# An antibody Fv against a cyanobacterial PIN domain protein

We began with an antibody Fv that sat across helices and loops of a PIN domain-containing protein from Cyanobacteriota, touching it with both chains. Every structure here was modelled, and every statement about binding is a prediction from those models, not a measurement.

The target: MIGLDTNILVRYLTQDDEQQWQQAVALIKQNQPCFIANIVLCELVWVLKGGNYGFPKDEIINTLEAMLHSSAFEFENRSTVYQALKRYKQGSADFSDYLIGAIGHQGGCTQTVSFDRKLKNEKGFRCLE

The starting design: VH: QVQLQESGPGLVKPSETLSLTCTVSGFPKSKRNWHWVRQAPGKGLEWLGVIKITLETVYNTPFTSRLTISVDTSKNQFSLKLSSVTAADTAVYYCARLLVLVLDHWGQGTLVTVSS VL: EIVLTQSPDFQSVTPKEKVTITCRASQSVGDMLHWYQQKPDQSPKLLIKHSSISASGIPSRFSGSGSGTDFTLTINSLEAEDAATYYCQQGVSSPLTFGQGTKLEIK

Predicted starting complex, target first:
Amino acid sequence: MIGLDTNILVRYLTQDDEQQWQQAVALIKQNQPCFIANIVLCELVWVLKGGNYGFPKDEIINTLEAMLHSSAFEFENRSTVYQALKRYKQGSADFSDYLIGAIGHQGGCTQTVSFDRKLKNEKGFRCLE
Amino acid sequence: QVQLQESGPGLVKPSETLSLTCTVSGFPKSKRNWHWVRQAPGKGLEWLGVIKITLETVYNTPFTSRLTISVDTSKNQFSLKLSSVTAADTAVYYCARLLVLVLDHWGQGTLVTVSS
Amino acid sequence: EIVLTQSPDFQSVTPKEKVTITCRASQSVGDMLHWYQQKPDQSPKLLIKHSSISASGIPSRFSGSGSGTDFTLTINSLEAEDAATYYCQQGVSSPLTFGQGTKLEIK
């Protein structure tokens, strides 16, 4: 089983470069399932939101859902990604914040502490002023 | 919501250039891959090509010498030009958006008839 | 280029029947096989993406399965509004290609 870096996923999902898209498709097709680390997933979301792609929230959600349902990918922790995505759909904070919280909870944390006011009313988070 | 609408002349003379525009409403700040697909009357779907977010174009092999796809981001439009048309180019022309590996939104289509 | 062959080309069907349409690829497409419905005088509408994932707003009677080269679209209880032409499409290589289509008509 091989792991995928963020740039492989960007080429695969956006198809923005024909040659590199074909290379990513061939790689993923031959090596299913491919491993997706939590940090890669966070970086992917950040890249897709950035100025080059500018994915709005609903398109980020669609992308993550497609990846979670695909047999092509093995996630470092599928259940935490699923929980983070569920909260992301309903809340106003970034996806990575909800993933940090989900990973912390699975690791035995009673809460996650943040300065991000978007997390002020989110269960399992404590917002500092 | 992203919406796509094809526009252009419905009648084009043989040997001339077919020119169509796809207007994107609800076009997000983000850039996408924009595709053209056509369907001759009573026939199946034929992929023509794509202009990618990088402005790279990829055309289906039969059209490489006649097809140009371009984008005008200031007008939220992308365009198709097909030169040296014949009756075989009579079709409904669709523009479509690729998102997450799939053509998830299609325009309504516009019929172009090539006739004298 | 990847050729997609659908079967059958045409089927006359009775409401509430189970309908199965197949698509075979000339080489493996993984799970990158998509299904579209096209009603007369309308644009194609995405039904199933990535072999088995229903598009938003698609009735649960539509399902897809398969990977590699052999794929199936199933309509578990056909309704009169399902009379249409159905196309499979591969998304793994340029040129993107479609199956020849399967036309369903209501008896």

I will mark the binder's heavy and light chains with H: and L:, and leave target residues unprefixed. Numbering runs sequentially along each chain.

The heavy chain gripped the target from Thr14 to Glu18, where H:Asn33, H:Lys52 and H:Thr54 hydrogen-bonded to the backbone. H:Arg32 and H:Arg97 formed salt bridges with Glu59, and H:Leu101 rested against Tyr12 and Leu13. The light chain reached Glu18, Gln22, Lys29, His69 and Ser70.

A script chose the replacements. Each step was compared with the best design so far, which I will call the working design.

## Step 1: Histidine in place of H:Lys52

With histidine in place of H:Lys52, in CDR-H2, predicted engagement with the target faded sharply. The lysine had lain against Asp16 and Glu18 and formed a salt bridge with the latter. Histidine kept the hydrogen bond to the Gln15 backbone, but offered Glu18 only a hydrogen bond and no longer reached Asp16. Being shorter and mostly neutral, it probably suited this acidic patch poorly. We kept the lysine.

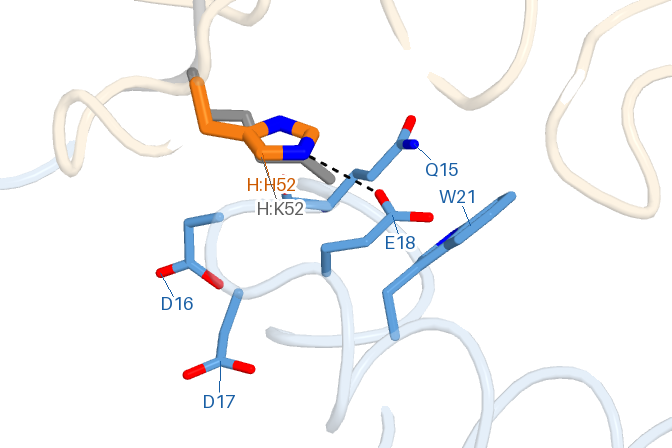
Histidine in place of H:Lys52 near Gln15, Asp16 and Glu18, with the old side chain gray, the new one orange and target residues blue. These views use one predicted model apiece and draw its polar contacts as dashes; the description keeps to bonds found in a majority of the models.

## Step 2: Tryptophan in place of L:Ser93

When introduced into CDR-L3, tryptophan in place of L:Ser93 impaired predicted binding. The serine had only grazed Trp21 and Gln22, whereas the tryptophan lay against Val25 and Lys29. So the design gained contact and still did worse, which the contacts do not explain. The serine stayed.

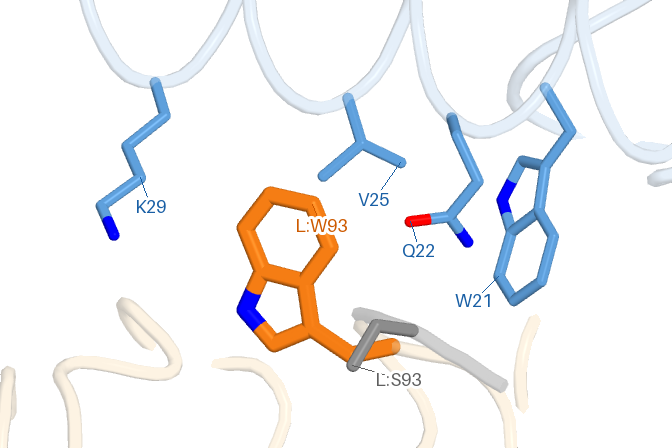
Tryptophan in place of L:Ser93, with Trp21, Gln22, Val25 and Lys29.

## Step 3: Tyrosine in place of H:Asn33, aspartate in place of L:Ser28

Following the introduction of tyrosine in place of H:Asn33 and aspartate in place of L:Ser28, computed binding was greatly reduced. In CDR-H1, the asparagine's hydrogen bonds to the backbone of Thr14 and Gln15 gave way to a ring resting on Thr14 and Asp16. In CDR-L1, the aspartate preserved the backbone hydrogen bond to Lys29. I suspect the lost hydrogen bonds, but neither replacement was tried alone. Both were dropped.

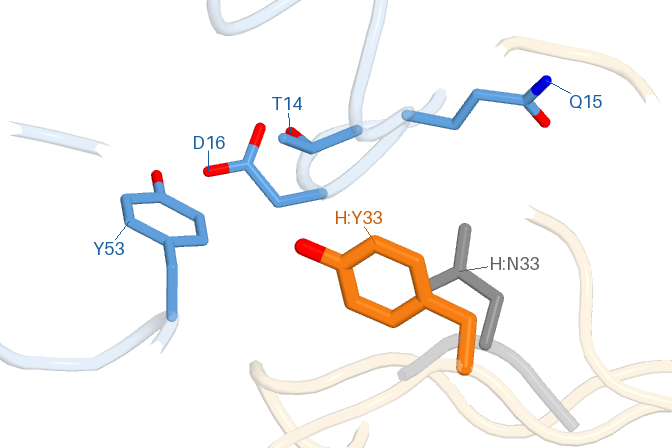
Tyrosine in place of H:Asn33, with Thr14, Gln15, Asp16 and Tyr53.

## Step 4: Glutamine in place of H:Leu101

For the modelled complex, glutamine in place of H:Leu101 was an affinity-enhancing change. This CDR-H3 leucine had touched Tyr12, Leu13 and Gln15. Glutamine stayed against the first two and added a hydrogen bond to the Tyr12 backbone. Its amide likely satisfied a backbone group that leucine could only cover. This became the working design.

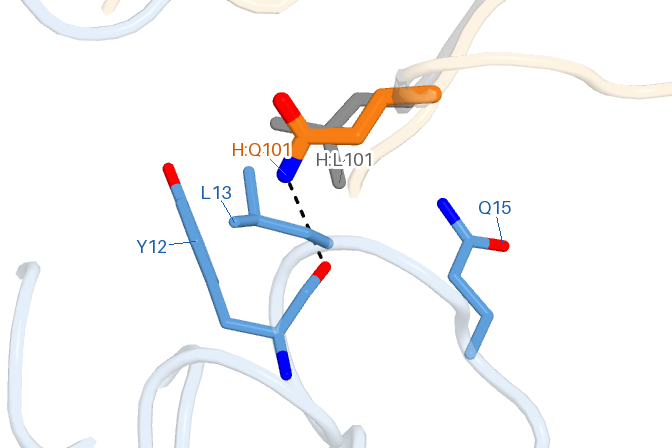
Glutamine in place of H:Leu101, with Tyr12, Leu13 and Gln15.

## Step 5: Leucine in place of L:Gly30

Against the target, the variant with leucine in place of L:Gly30 was predicted to perform better than the working design. The CDR-L1 glycine had made no lasting contact. Leucine settled against Tyr12 and Lys29, while L:Met32 gained contact with Tyr12 and L:Val92 with Val25. A nonpolar side chain plausibly filled open space beside the aromatic ring and the lysine's hydrocarbon stem. We carried it forward alongside H:Gln101.

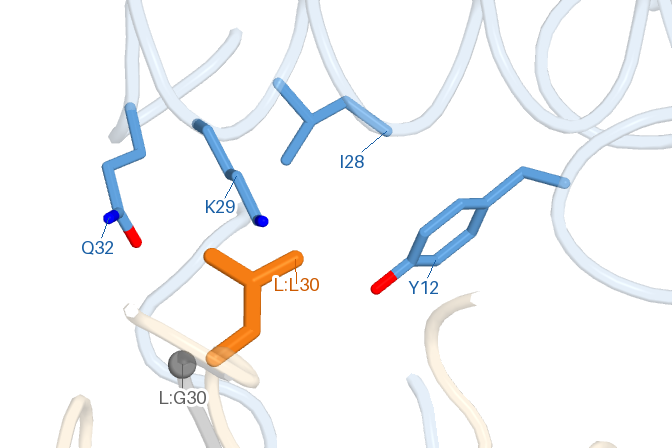
Leucine in place of L:Gly30, with Tyr12, Ile28, Lys29 and Gln32.

## Step 6: Serine in place of H:Thr54

With serine in place of H:Thr54, the binder was expected to track the working design closely. Serine kept this CDR-H2 position's hydrogen bond to the Asp16 backbone but gave up the packing there, suggesting that threonine's methyl group added little. The threonine stayed.

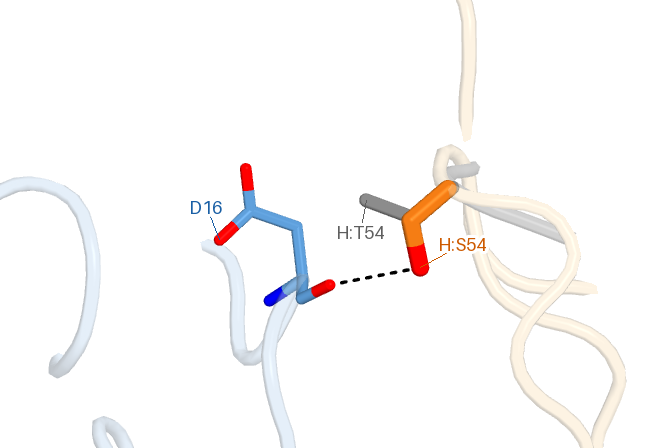
Serine in place of H:Thr54, beside Asp16.

## Step 7: Alanine in place of L:Gly91

With alanine in place of L:Gly91, in CDR-L3, predicted engagement remained steady. Glycine had just brushed Gln15 and Trp21. Alanine hydrogen-bonded to Gln15 through its own backbone, while H:Val100 lost contact with Asn62. These small shifts may have cancelled, and we kept the glycine.

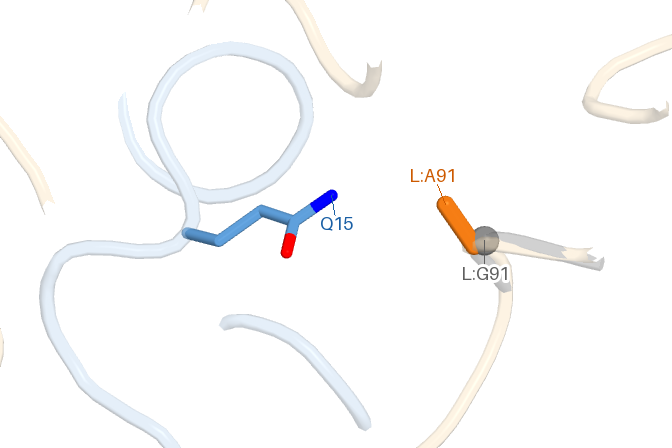
Alanine in place of L:Gly91, beside Gln15.

## Step 8: Serine in place of H:Arg32, glutamine in place of H:Lys52

When introduced together, serine in place of H:Arg32 and glutamine in place of H:Lys52 severely impaired predicted binding. The CDR-H1 arginine had bonded to the Tyr53 backbone, leaned on Phe55 and paired with Glu59; serine did none of this. Glutamine still reached Gln15 and Asp16, but the salt bridge with Glu18 became a hydrogen bond, as it had with histidine. Losing positive charge against an acidic surface is the likely cause, although we cannot divide the blame. Neither replacement was kept.

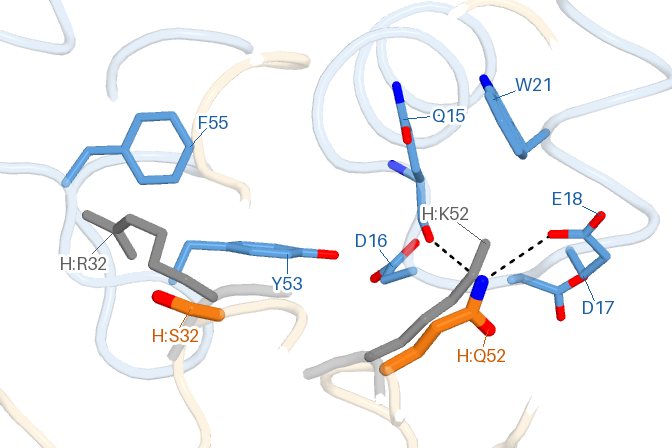
Serine in place of H:Arg32 and glutamine in place of H:Lys52, with Gln15, Asp16, Glu18, Tyr53 and Phe55.

## Step 9: Asparagine in place of H:Leu98

Following the introduction of asparagine in place of H:Leu98, in CDR-H3, computed binding was essentially unaltered. Packing against Gln15 became a hydrogen bond to it. H:Gln101 and L:Gly91 also picked up Gln15, while H:Val100 let go of Asn62. Apparently either kind of contact served here. The leucine remained.

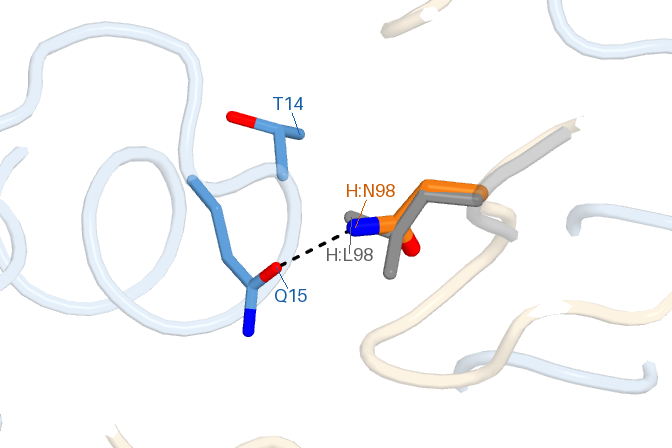
Asparagine in place of H:Leu98, with Thr14 and Gln15.

## Step 10: Lysine in place of L:Ser93

For the modelled complex, lysine in place of L:Ser93 was an affinity-neutral change. Like serine, it only skimmed Trp21 and Gln22. A flexible chain may fit this edge more easily than the rigid tryptophan did. We left the serine in.

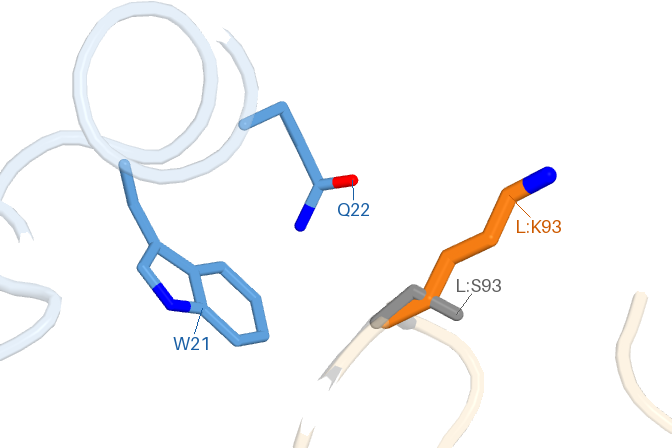
Lysine in place of L:Ser93, with Trp21 and Gln22.

## Step 11: Glutamine in place of H:Glu56, asparagine in place of L:Gly91

The variant with glutamine in place of H:Glu56 and asparagine in place of L:Gly91 was predicted to perform on par with the working design. In CDR-H2, glutamine removed a negative charge near Asp17 while still lying against Glu18 and bonding to its backbone. Asparagine, like alanine before it, made a backbone hydrogen bond to Gln15, and H:Val100 again lost Asn62. The pair was set aside.

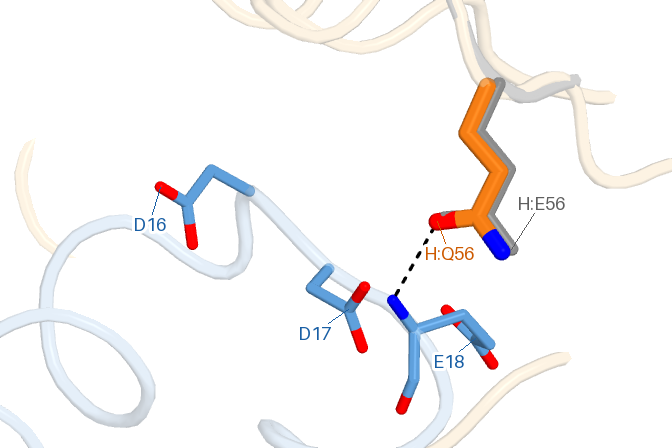
Glutamine in place of H:Glu56, with Asp16, Asp17 and Glu18.

## Step 12: Lysine in place of H:Glu56, arginine in place of H:Leu99

With lysine in place of H:Glu56 and arginine in place of H:Leu99, the binder was expected to stay level with the working design. Lysine removed the like-charge pairing but held no steady contact. In CDR-H3, leucine had rested on Phe55 and Glu59, and arginine now formed salt bridges with Asp58 and Glu59. Meanwhile H:Arg97 lost its own bridge to Glu59, and H:Arg32 lost Tyr53 and Phe55. The new contacts seem to have displaced old ones, and we kept neither replacement.

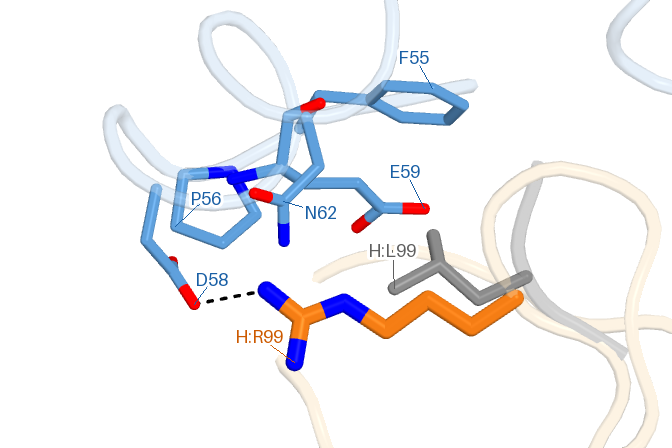
Arginine in place of H:Leu99, with Phe55, Asp58, Glu59 and Asn62.

## Step 13: Glutamine in place of H:Glu56

With glutamine in place of H:Glu56 on its own, predicted engagement held steady. The Glu18 contacts survived, the like charge near Asp17 disappeared, and H:Lys31 came to touch Asn52. I infer that the apparent repulsion had cost little. The glutamate stayed.

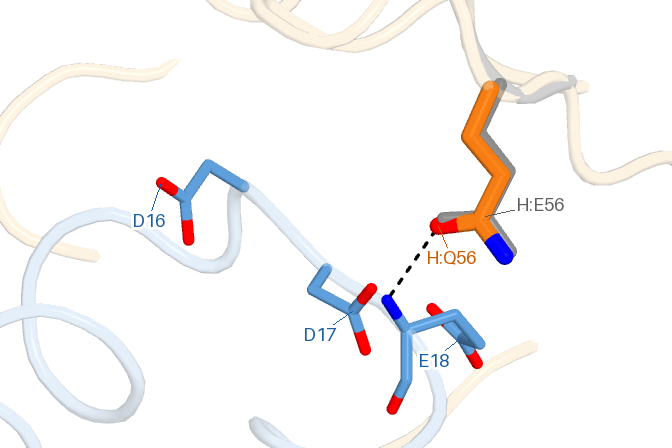
Glutamine in place of H:Glu56, beside Asp16, Asp17 and Glu18.

## Step 14: Leucine in place of H:Trp34, valine in place of L:Met32

When introduced together, leucine in place of H:Trp34 and valine in place of L:Met32 improved predicted binding. Neither tryptophan nor leucine at this CDR-H1 position made lasting contact with the target. In CDR-L1, valine scarcely reached Tyr12, where methionine had packed. Elsewhere, H:Val100 lost Asn62 and L:Val92 lost Val25, but H:Lys31 gained a hydrogen bond to the Gly51 backbone and settled against Asn52 and Tyr53. The smaller side chains may have let the loops reseat, though neither can be credited alone. Both were carried forward.

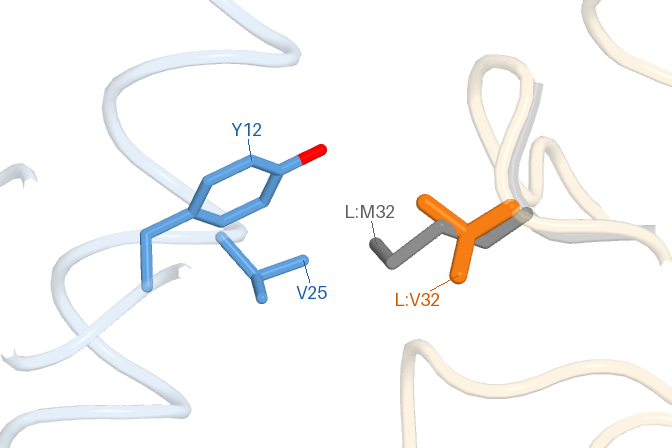
Valine in place of L:Met32, with Tyr12 and Val25.

## The resulting design

That variant was the best overall, and was predicted to bind far better than the start. It carried H:Leu34, H:Gln101, L:Leu30 and L:Val32.

Its sequence: VH: QVQLQESGPGLVKPSETLSLTCTVSGFPKSKRNLHWVRQAPGKGLEWLGVIKITLETVYNTPFTSRLTISVDTSKNQFSLKLSSVTAADTAVYYCARLLVQVLDHWGQGTLVTVSS VL: EIVLTQSPDFQSVTPKEKVTITCRASQSVLDVLHWYQQKPDQSPKLLIKHSSISASGIPSRFSGSGSGTDFTLTINSLEAEDAATYYCQQGVSSPLTFGQGTKLEIK

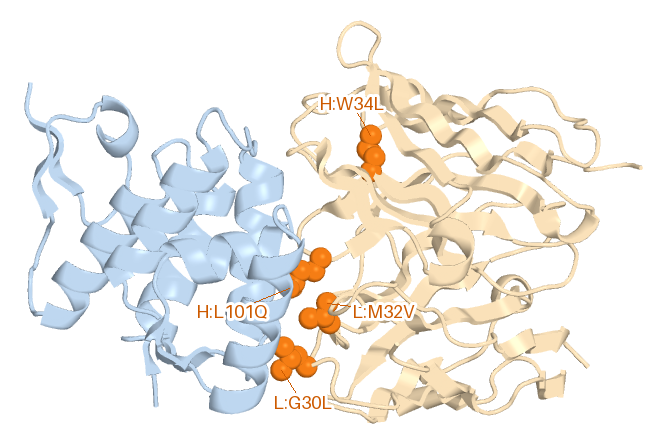
The whole complex, with the target pale blue, the binder pale orange and the side chains that differ from the start as orange spheres.

So what did this target want from a binder? The predictions favored long, positive side chains facing its acidic residues: H:Lys52 at Glu18 and probably H:Arg32 at Glu59. They favored amides that could bond to its backbone from Tyr12 to Gln15, namely H:Gln101 and probably H:Asn33. They also favored a nonpolar side chain at L:30, against Tyr12 and Lys29, and smaller residues at H:34 and L:32 taken as a pair.

The replacements tried at H:54, H:56, H:98, H:99 and L:91 made little predicted difference. What the predictions argued against was neutralizing H:Lys52, placing tryptophan at L:93 and, less certainly, shortening H:Arg32 or trading the hydrogen bonds of H:Asn33 for aromatic bulk.